# Nanobody mutations against a Corynebacterium DUF5318 protein

The target is a DUF5318 domain-containing protein from Corynebacterium.

Target sequence: MAYKHVVSHAWERAQHLRQLRAGQLQREEVCDADFLLRAAAEHHGVAMQQDCPICGGPLTLTRWIYGDNLGRRSGSARSEQEIADLVAEGLEFTVHNVEVCRECRWNHLIRAATACAAC

Starting nanobody, numbered sequentially along the chain: QVQLQESGGGLVQAGGSLRVSCAASGRISSTHNVAWFRQAPGKEREFLAAMSPGGMTAYGDSVRGRFTISRDYAKNSVDLQLDGLRPEDTAVYYCAAEEVRRGRSRGRGLDYWGQGTQVTVSS

A model of the two together, with the target as the first chain:
Amino acid sequence: MAYKHVVSHAWERAQHLRQLRAGQLQREEVCDADFLLRAAAEHHGVAMQQDCPICGGPLTLTRWIYGDNLGRRSGSARSEQEIADLVAEGLEFTVHNVEVCRECRWNHLIRAATACAAC
Amino acid sequence: QVQLQESGGGLVQAGGSLRVSCAASGRISSTHNVAWFRQAPGKEREFLAAMSPGGMTAYGDSVRGRFTISRDYAKNSVDLQLDGLRPEDTAVYYCAAEEVRRGRSRGRGLDYWGQGTQVTVSS
């Protein structure tokens, strides 16, 4: 399994953090992860090496799959193994990586890519 | 305010299927996440599945592949299809709702809860 058409959202993430430091954004505007995102972090997420940029707590990576060929599975949270299994079935689809802090509810999209067989 | 009512529980033999439904008295279909939980006697409440207004989903690990959450926008309900039932699935099944806007919580979390529906799986 490989990823292609990778789009990093690190610049947007850094911009939002700069706006927070400058007082142009409030904590409540970025620490608003809903229950669905927090449940995905608990059940499908993996620990990140980086800590939460807001509270310093543990940061968790979640993965969300999208594609017309996925049918009802589109828009669902998946583990890396589940994504690999879908690719092994011959599917190709978009994956969004979203980081989540379960302590303060910080959340941000960090990467979008297409999951595919060894491209 | 939103009131939630579960239905569709009952007695079923192992290997069987049931569909439980979460009907809402207020607008829920475009404005609320809905989640399903269950609780067996003497156990903590367990997360089963959740769905956003836009159709995004997440499932608990113990029920992945056996349970399917779906919305019925016409009935303003969120259903959970329970397949491959085992005696260990015996519990009271609850739905809950969280008001959201563009994937962001507008409250403290799951603020609205139903009364529960009993599911009993015989061996």

All structures and binding outcomes here are computed predictions, and none comes from an assay.

## Round 1: Ser105Arg and Leu110Arg

Both mutations fall in the binder's CDR3. Ser105 makes a main-chain hydrogen bond with target Asp32 and rests against Asp34, while Leu110 packs on target Phe35.

The variant is far inferior by the score, so the starting design remains the parent sequence. It cannot be placed on the target with confidence. Swapping a leucine for a charge beside Phe35 plausibly spoils a hydrophobic contact, though either arginine could be responsible.

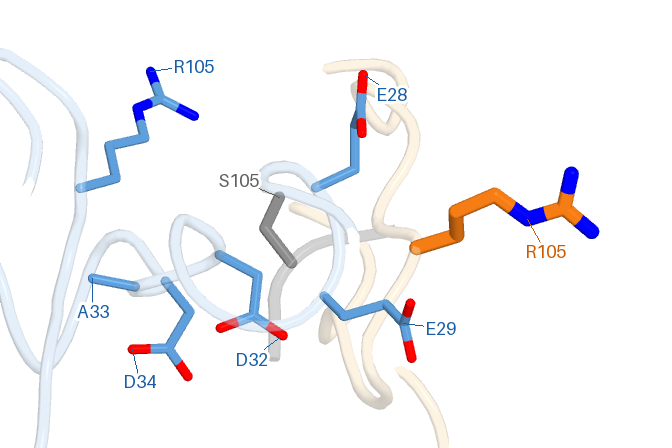
Ser105Arg laid onto the parent's pose near target Asp32 and Asp34, with the old side chain gray, the new one orange and target residues blue. The close-ups each come from a single predicted structure, whose polar contacts are dashed; the text counts only contacts that most of the models share.

## Round 2: Gly103Glu, Ser105Gly and Arg108His

In CDR3, Gly103 grazes target Asp32 and Asp34, Ser105 contacts the same pair, and Arg108 brushes target Arg105.

This combination is expected to be a weaker binder and is dropped. Glu103 and His108 find no steady partner, Gly105 bonds to the Asp34 backbone, and binder Arg104 loses its packing and salt bridge with Asp32. A more acidic, more flexible loop may sit poorly beside two aspartates.

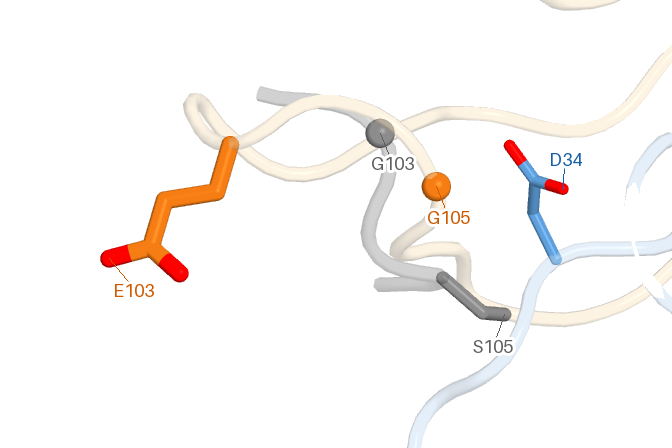
Ser105Gly and Gly103Glu near target Asp34, with the old binder laid onto the new pose.

## Round 3: Asn33Val, Gly103Ser and Arg106Leu

Asn33 in CDR1 hydrogen-bonds to target Asp34. In CDR3, Gly103 skims the two target aspartates and Arg106 has no stable contact.

The triple mutant is superior by the score and becomes the parent sequence. Val33 packs against target Asp34, Phe35 and Leu36, whereas Ser103 holds no contact and Leu106 only grazes target Glu28. Binder Glu98 no longer lies close to the like charge of Asp34, but binder Arg104 loses its salt bridge and Ser105 its packing on Asp34. Valine's fit to the hydrophobic patch is the likeliest gain, although it is not tested alone.

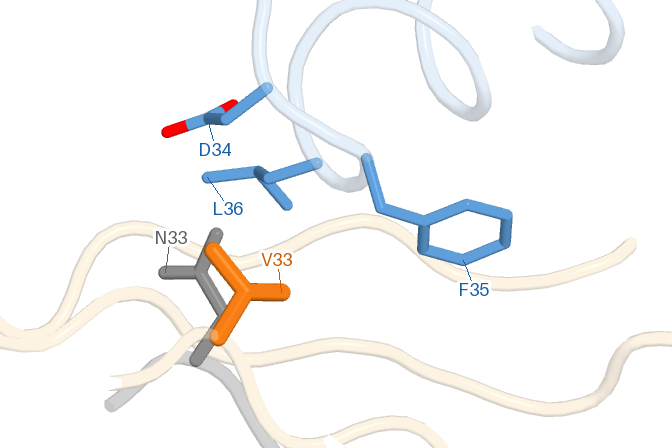
Asn33Val beside target Asp34, Phe35 and Leu36.

## Round 4: Val100Ala and Gly109Ile

These CDR3 residues sit at the fringe of the interface, Val100 just reaching target Asp34 and Gly109 just reaching target Arg38 and Arg105.

We expect a much weaker binder, and the parent sequence stays. Ala100 still grazes Asp34, Ile109 has no steady contact, and binder Arg101 gains a hydrogen bond to target Asn107. The contacts do not explain the loss; perhaps the loop needs glycine's backbone freedom.

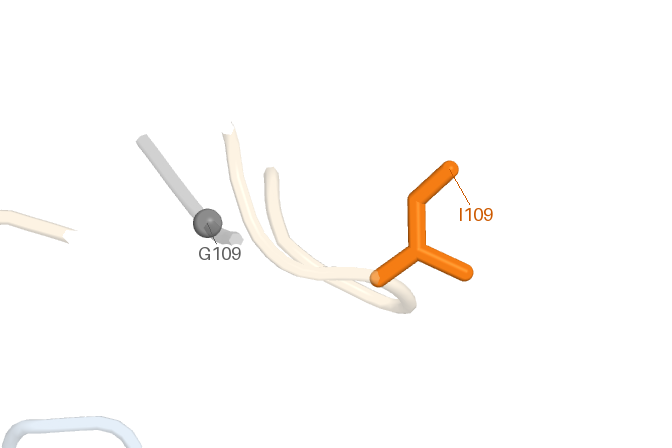
Gly109Ile, with the old binder laid onto the new pose.

## Round 5: Leu106Trp and Gly109Gln

Leu106 lightly touches target Glu28, and Gly109 lies at the edge of target Arg38 and Arg105.

By the score this pair is far inferior, and it is discarded. Trp106 merely brushes target Arg105, and Gln109 target Arg38, so the added bulk buys little packing. Both replacements of Gly109 accompany large losses, which suggests a conformational role, though neither is isolated.

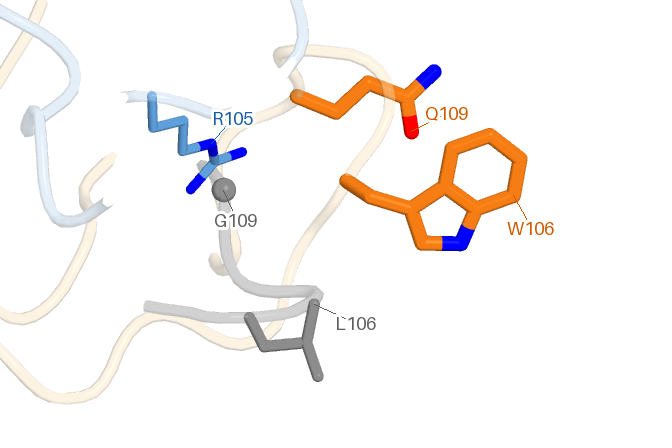
Leu106Trp and Gly109Gln near target Arg105, with the old binder laid onto the new pose.

## Round 6: Ala35Tyr and Gly55Asp

Ala35 in CDR1 sits against target Phe35, while Gly55 in CDR2 has no regular partner.

The result is expected to be a far weaker binder, leaving the parent sequence unchanged. No reliable pose emerges. The small alanine probably leaves room for the target's phenyl ring, which a tyrosine would crowd, although Asp55 could also disturb CDR2.

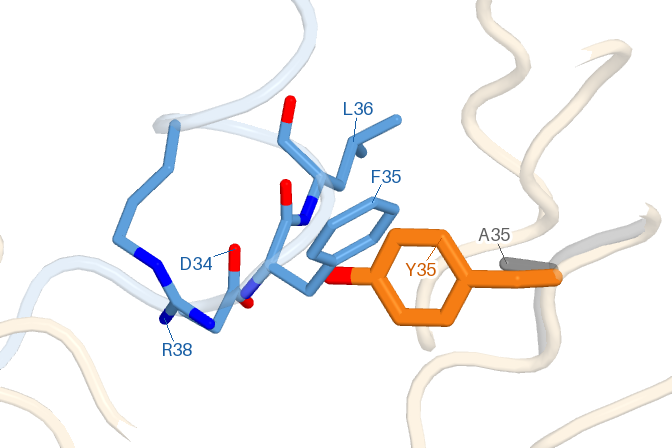
Ala35Tyr laid onto the parent's pose near target Asp34, Phe35, Leu36 and Arg38.

## Round 7: Ser52Trp, Tyr59Lys and Arg102Ser

In CDR2, Ser52 grazes target Leu36 and the Tyr59 backbone hydrogen-bonds to target His44. Arg102 in CDR3 makes no lasting contact.

The score rates this variant far inferior, and it is set aside. Its placement is too uncertain to read contacts from. Tryptophan may be too large for the space beside Leu36, but the other mutations could contribute.

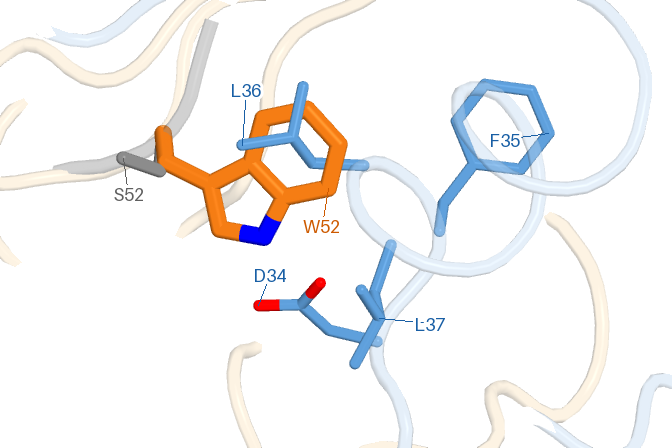
Ser52Trp laid onto the parent's pose near target Asp34, Phe35, Leu36 and Leu37.

## Round 8: Ser52Arg and Leu110Val

Ser52 is only just in reach of target Leu36, and Leu110 lies against target Phe35.

A much weaker binder is expected, so neither mutation is kept. Arg52 forms a salt bridge with target Asp34 and packs on Leu36. Binder Glu98 pairs with target Arg105, and binder Met56 gains Leu36 while losing target Gly75. The shorter Val110, however, loses Phe35. New salt bridges apparently cannot offset that loss, or the arginine carries a cost of its own.

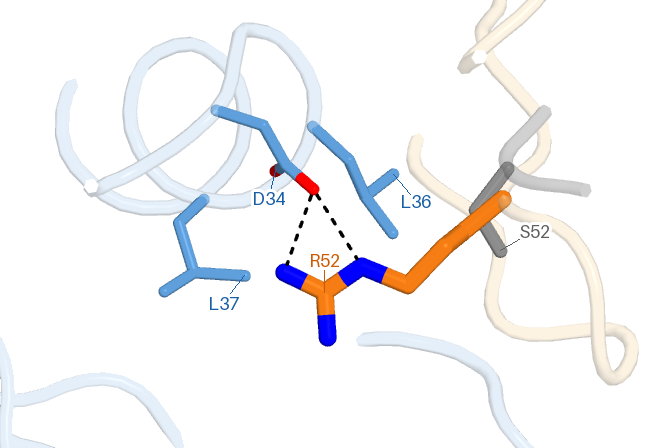
Ser52Arg beside target Asp34, Leu36 and Leu37.

## Round 9: Val33Ile and Leu106Trp

Val33 covers target Asp34, Phe35 and Leu36, while Leu106 skims target Glu28.

This variant is inferior by the score and is not carried forward. Ile33 keeps all three partners and Trp106 packs on Glu28, so the contacts offer no clear explanation. Trp106 appears in both this loss and round 5, making it a suspect, though isoleucine may also fit less well.

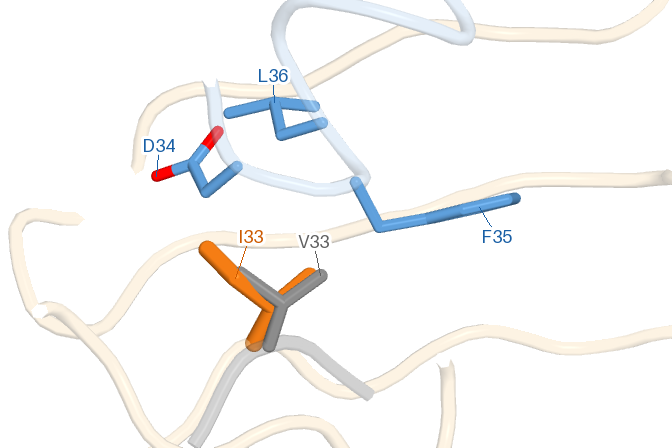
Val33Ile against target Asp34, Phe35 and Leu36.

## Round 10: Ser29Leu and Ser52Asn

Ser29 in CDR1 has no steady contact, and Ser52 in CDR2 brushes target Leu36.

The pair is expected to be a stronger binder and becomes the parent sequence. Asn52 now packs on Leu36, while Leu29 still has no partner. A modestly larger, neutral side chain seems to fill the gap, although an indirect effect of Leu29 remains possible.

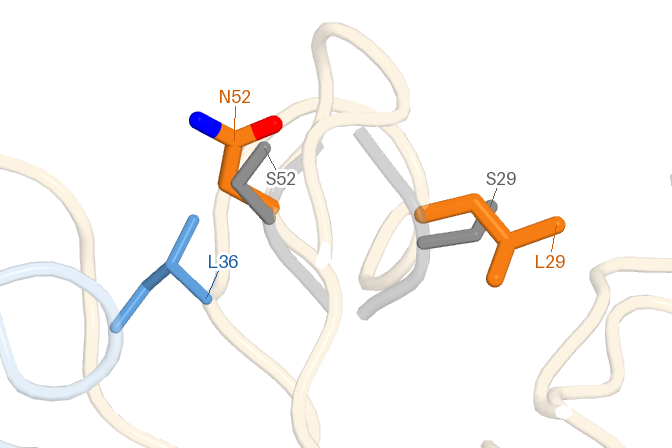
Ser52Asn and Ser29Leu, with target Leu36.

## Round 11: Ala58Tyr and Glu98Phe

Ala58 in CDR2 rests on target Ala40. Glu98 in CDR3 packs on target Asp34 and Phe35, hydrogen-bonds to the Phe35 backbone and forms a salt bridge with target Arg38.

The double mutant is far inferior by the score, and the parent sequence stands. There is no convincing model of the complex. Phenylalanine can make neither polar interaction, and tyrosine probably overfills the close alanine-to-alanine contact.

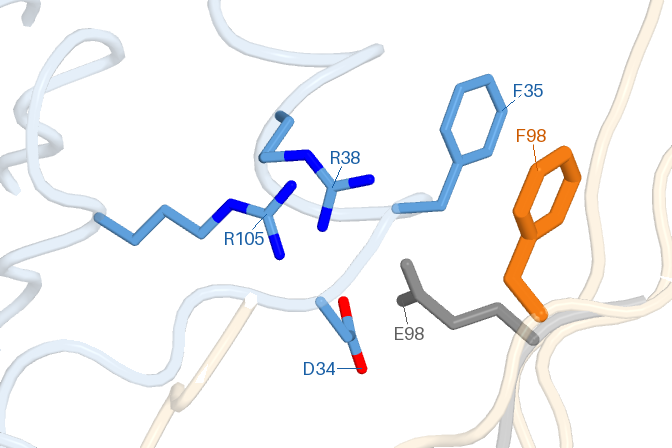
Glu98Phe laid onto the parent's pose near target Asp34, Phe35, Arg38 and Arg105.

## Round 12: Glu98Lys and Arg104Tyr

Glu98 engages target Asp34, Phe35 and Arg38, whereas Arg104, further along CDR3, only skims target Gln26, Glu28 and Glu29.

Expected to be a far weaker binder, this variant is also dropped. Again the pose is unresolved. Lysine would face Arg38 with a like charge, and both replacements of Glu98 remove a carboxylate that probably anchors the loop. The part played by Tyr104 cannot be separated.

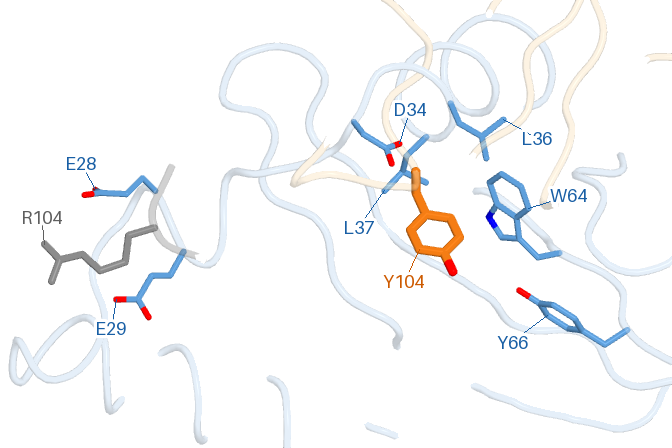
Arg104Tyr laid onto the parent's pose near target Glu28, Glu29, Asp34 and Trp64.

## Round 13: Ser105Gln and Gly107Pro

In the current CDR3, Ser105 has no stable partner, and the Gly107 backbone hydrogen-bonds to target Arg105.

The score is essentially unchanged, and the parent sequence is retained. Gln105 finds no partner either. Pro107 preserves the hydrogen bond, presumably through its carbonyl, since proline has no amide hydrogen.

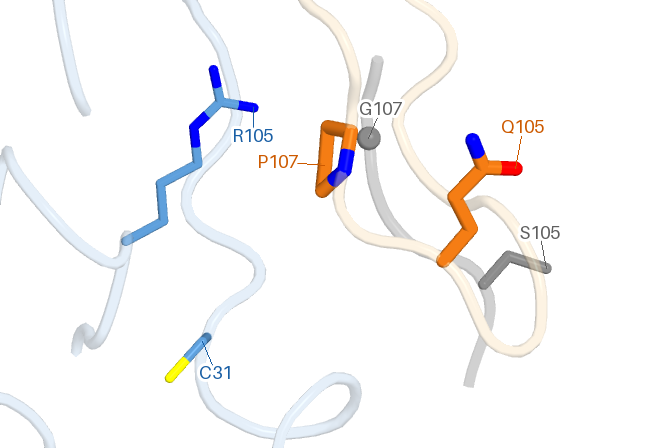
Gly107Pro and Ser105Gln near target Cys31 and Arg105.

## Round 14: Asn52Tyr and Leu106Asn

Asn52 lies against target Leu36, and Leu106 is in light contact with target Glu28.

This pair is far inferior by the score and is not adopted. The nanobody docks differently, with Tyr52 on target Gln15 and Asn106 on target Trp64. As with tryptophan and arginine, a large residue at 52 may suit the original site poorly, though Asn106 could also drive the shift.

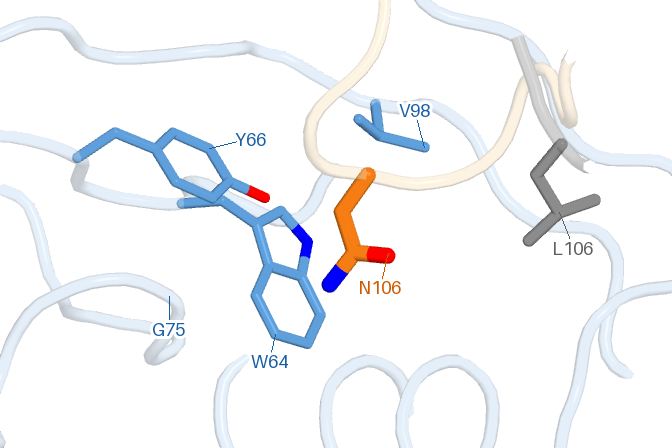
Leu106Asn near target Trp64, Tyr66, Gly75 and Val98, with the old binder laid onto the new pose.

## Round 15: Arg102Leu and Ser105Leu

Neither of these CDR3 residues holds a steady contact with the target.

The variant is expected to be a stronger binder, and both leucines are kept. Leu102 grazes target Arg105, and the backbone of binder Leu105 hydrogen-bonds to that same arginine. Since the new bond uses the main chain, the gain may reflect loop shape, or less positive charge near the target's arginine.

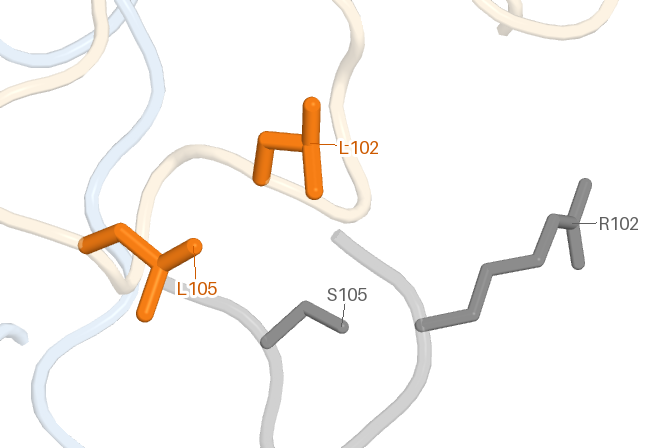
Ser105Leu and Arg102Leu, with the old binder laid onto the new pose.

## The resulting design

The best design comes from round 15 and carries Ser29Leu, Asn33Val, Ser52Asn, Arg102Leu, Gly103Ser, Ser105Leu and Arg106Leu. It is far superior to the start by the score, with a confidently predicted interface.

Final sequence: QVQLQESGGGLVQAGGSLRVSCAASGRILSTHVVAWFRQAPGKEREFLAAMNPGGMTAYGDSVRGRFTISRDYAKNSVDLQLDGLRPEDTAVYYCAAEEVRLSRLLGRGLDYWGQGTQVTVSS

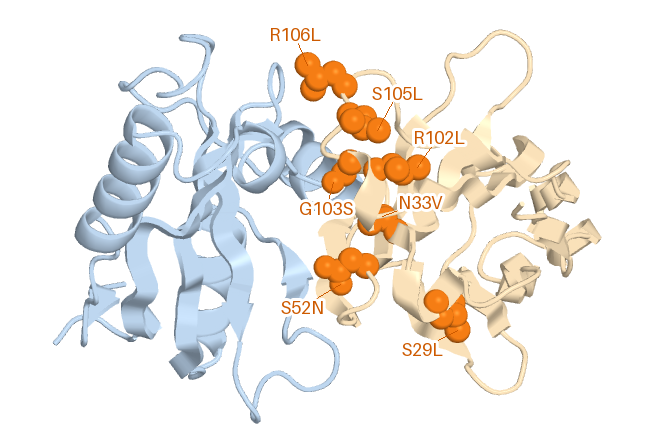
The final complex, with the target pale blue, the binder pale orange and the side chains that differ from the start as orange spheres.

## What this target wants from a binder

The predictions favor a hydrophobic pocket around target Phe35, built from binder Val33, Ala35, Phe37, Phe47, Ala50 and Leu110. They favor compact residues at 33 and 35, a full-length leucine at 110, and a modest, neutral Asn52 against target Leu36. At the rim, binder Glu98 supplies the acid that meets target Arg38 and the Phe35 backbone.

CDR2 and the adjoining framework provide a second anchor. Met56 packs on target Trp64, Thr57 pairs its backbone with target Gly75 and Ala77, the small Ala58 meets target Ala40, and Arg64 forms a salt bridge with target Glu82.

In CDR3, the models favor fewer arginines and a backbone that reaches target Arg105, here through binder residues 103, 105 and 108, with Leu106 packing alongside. Although the mutations are always tested in combination, the predictions argue against bulky residues at binder positions 35, 52 and 58, tryptophan at 106, and replacing Glu98, Gly109 or Leu110.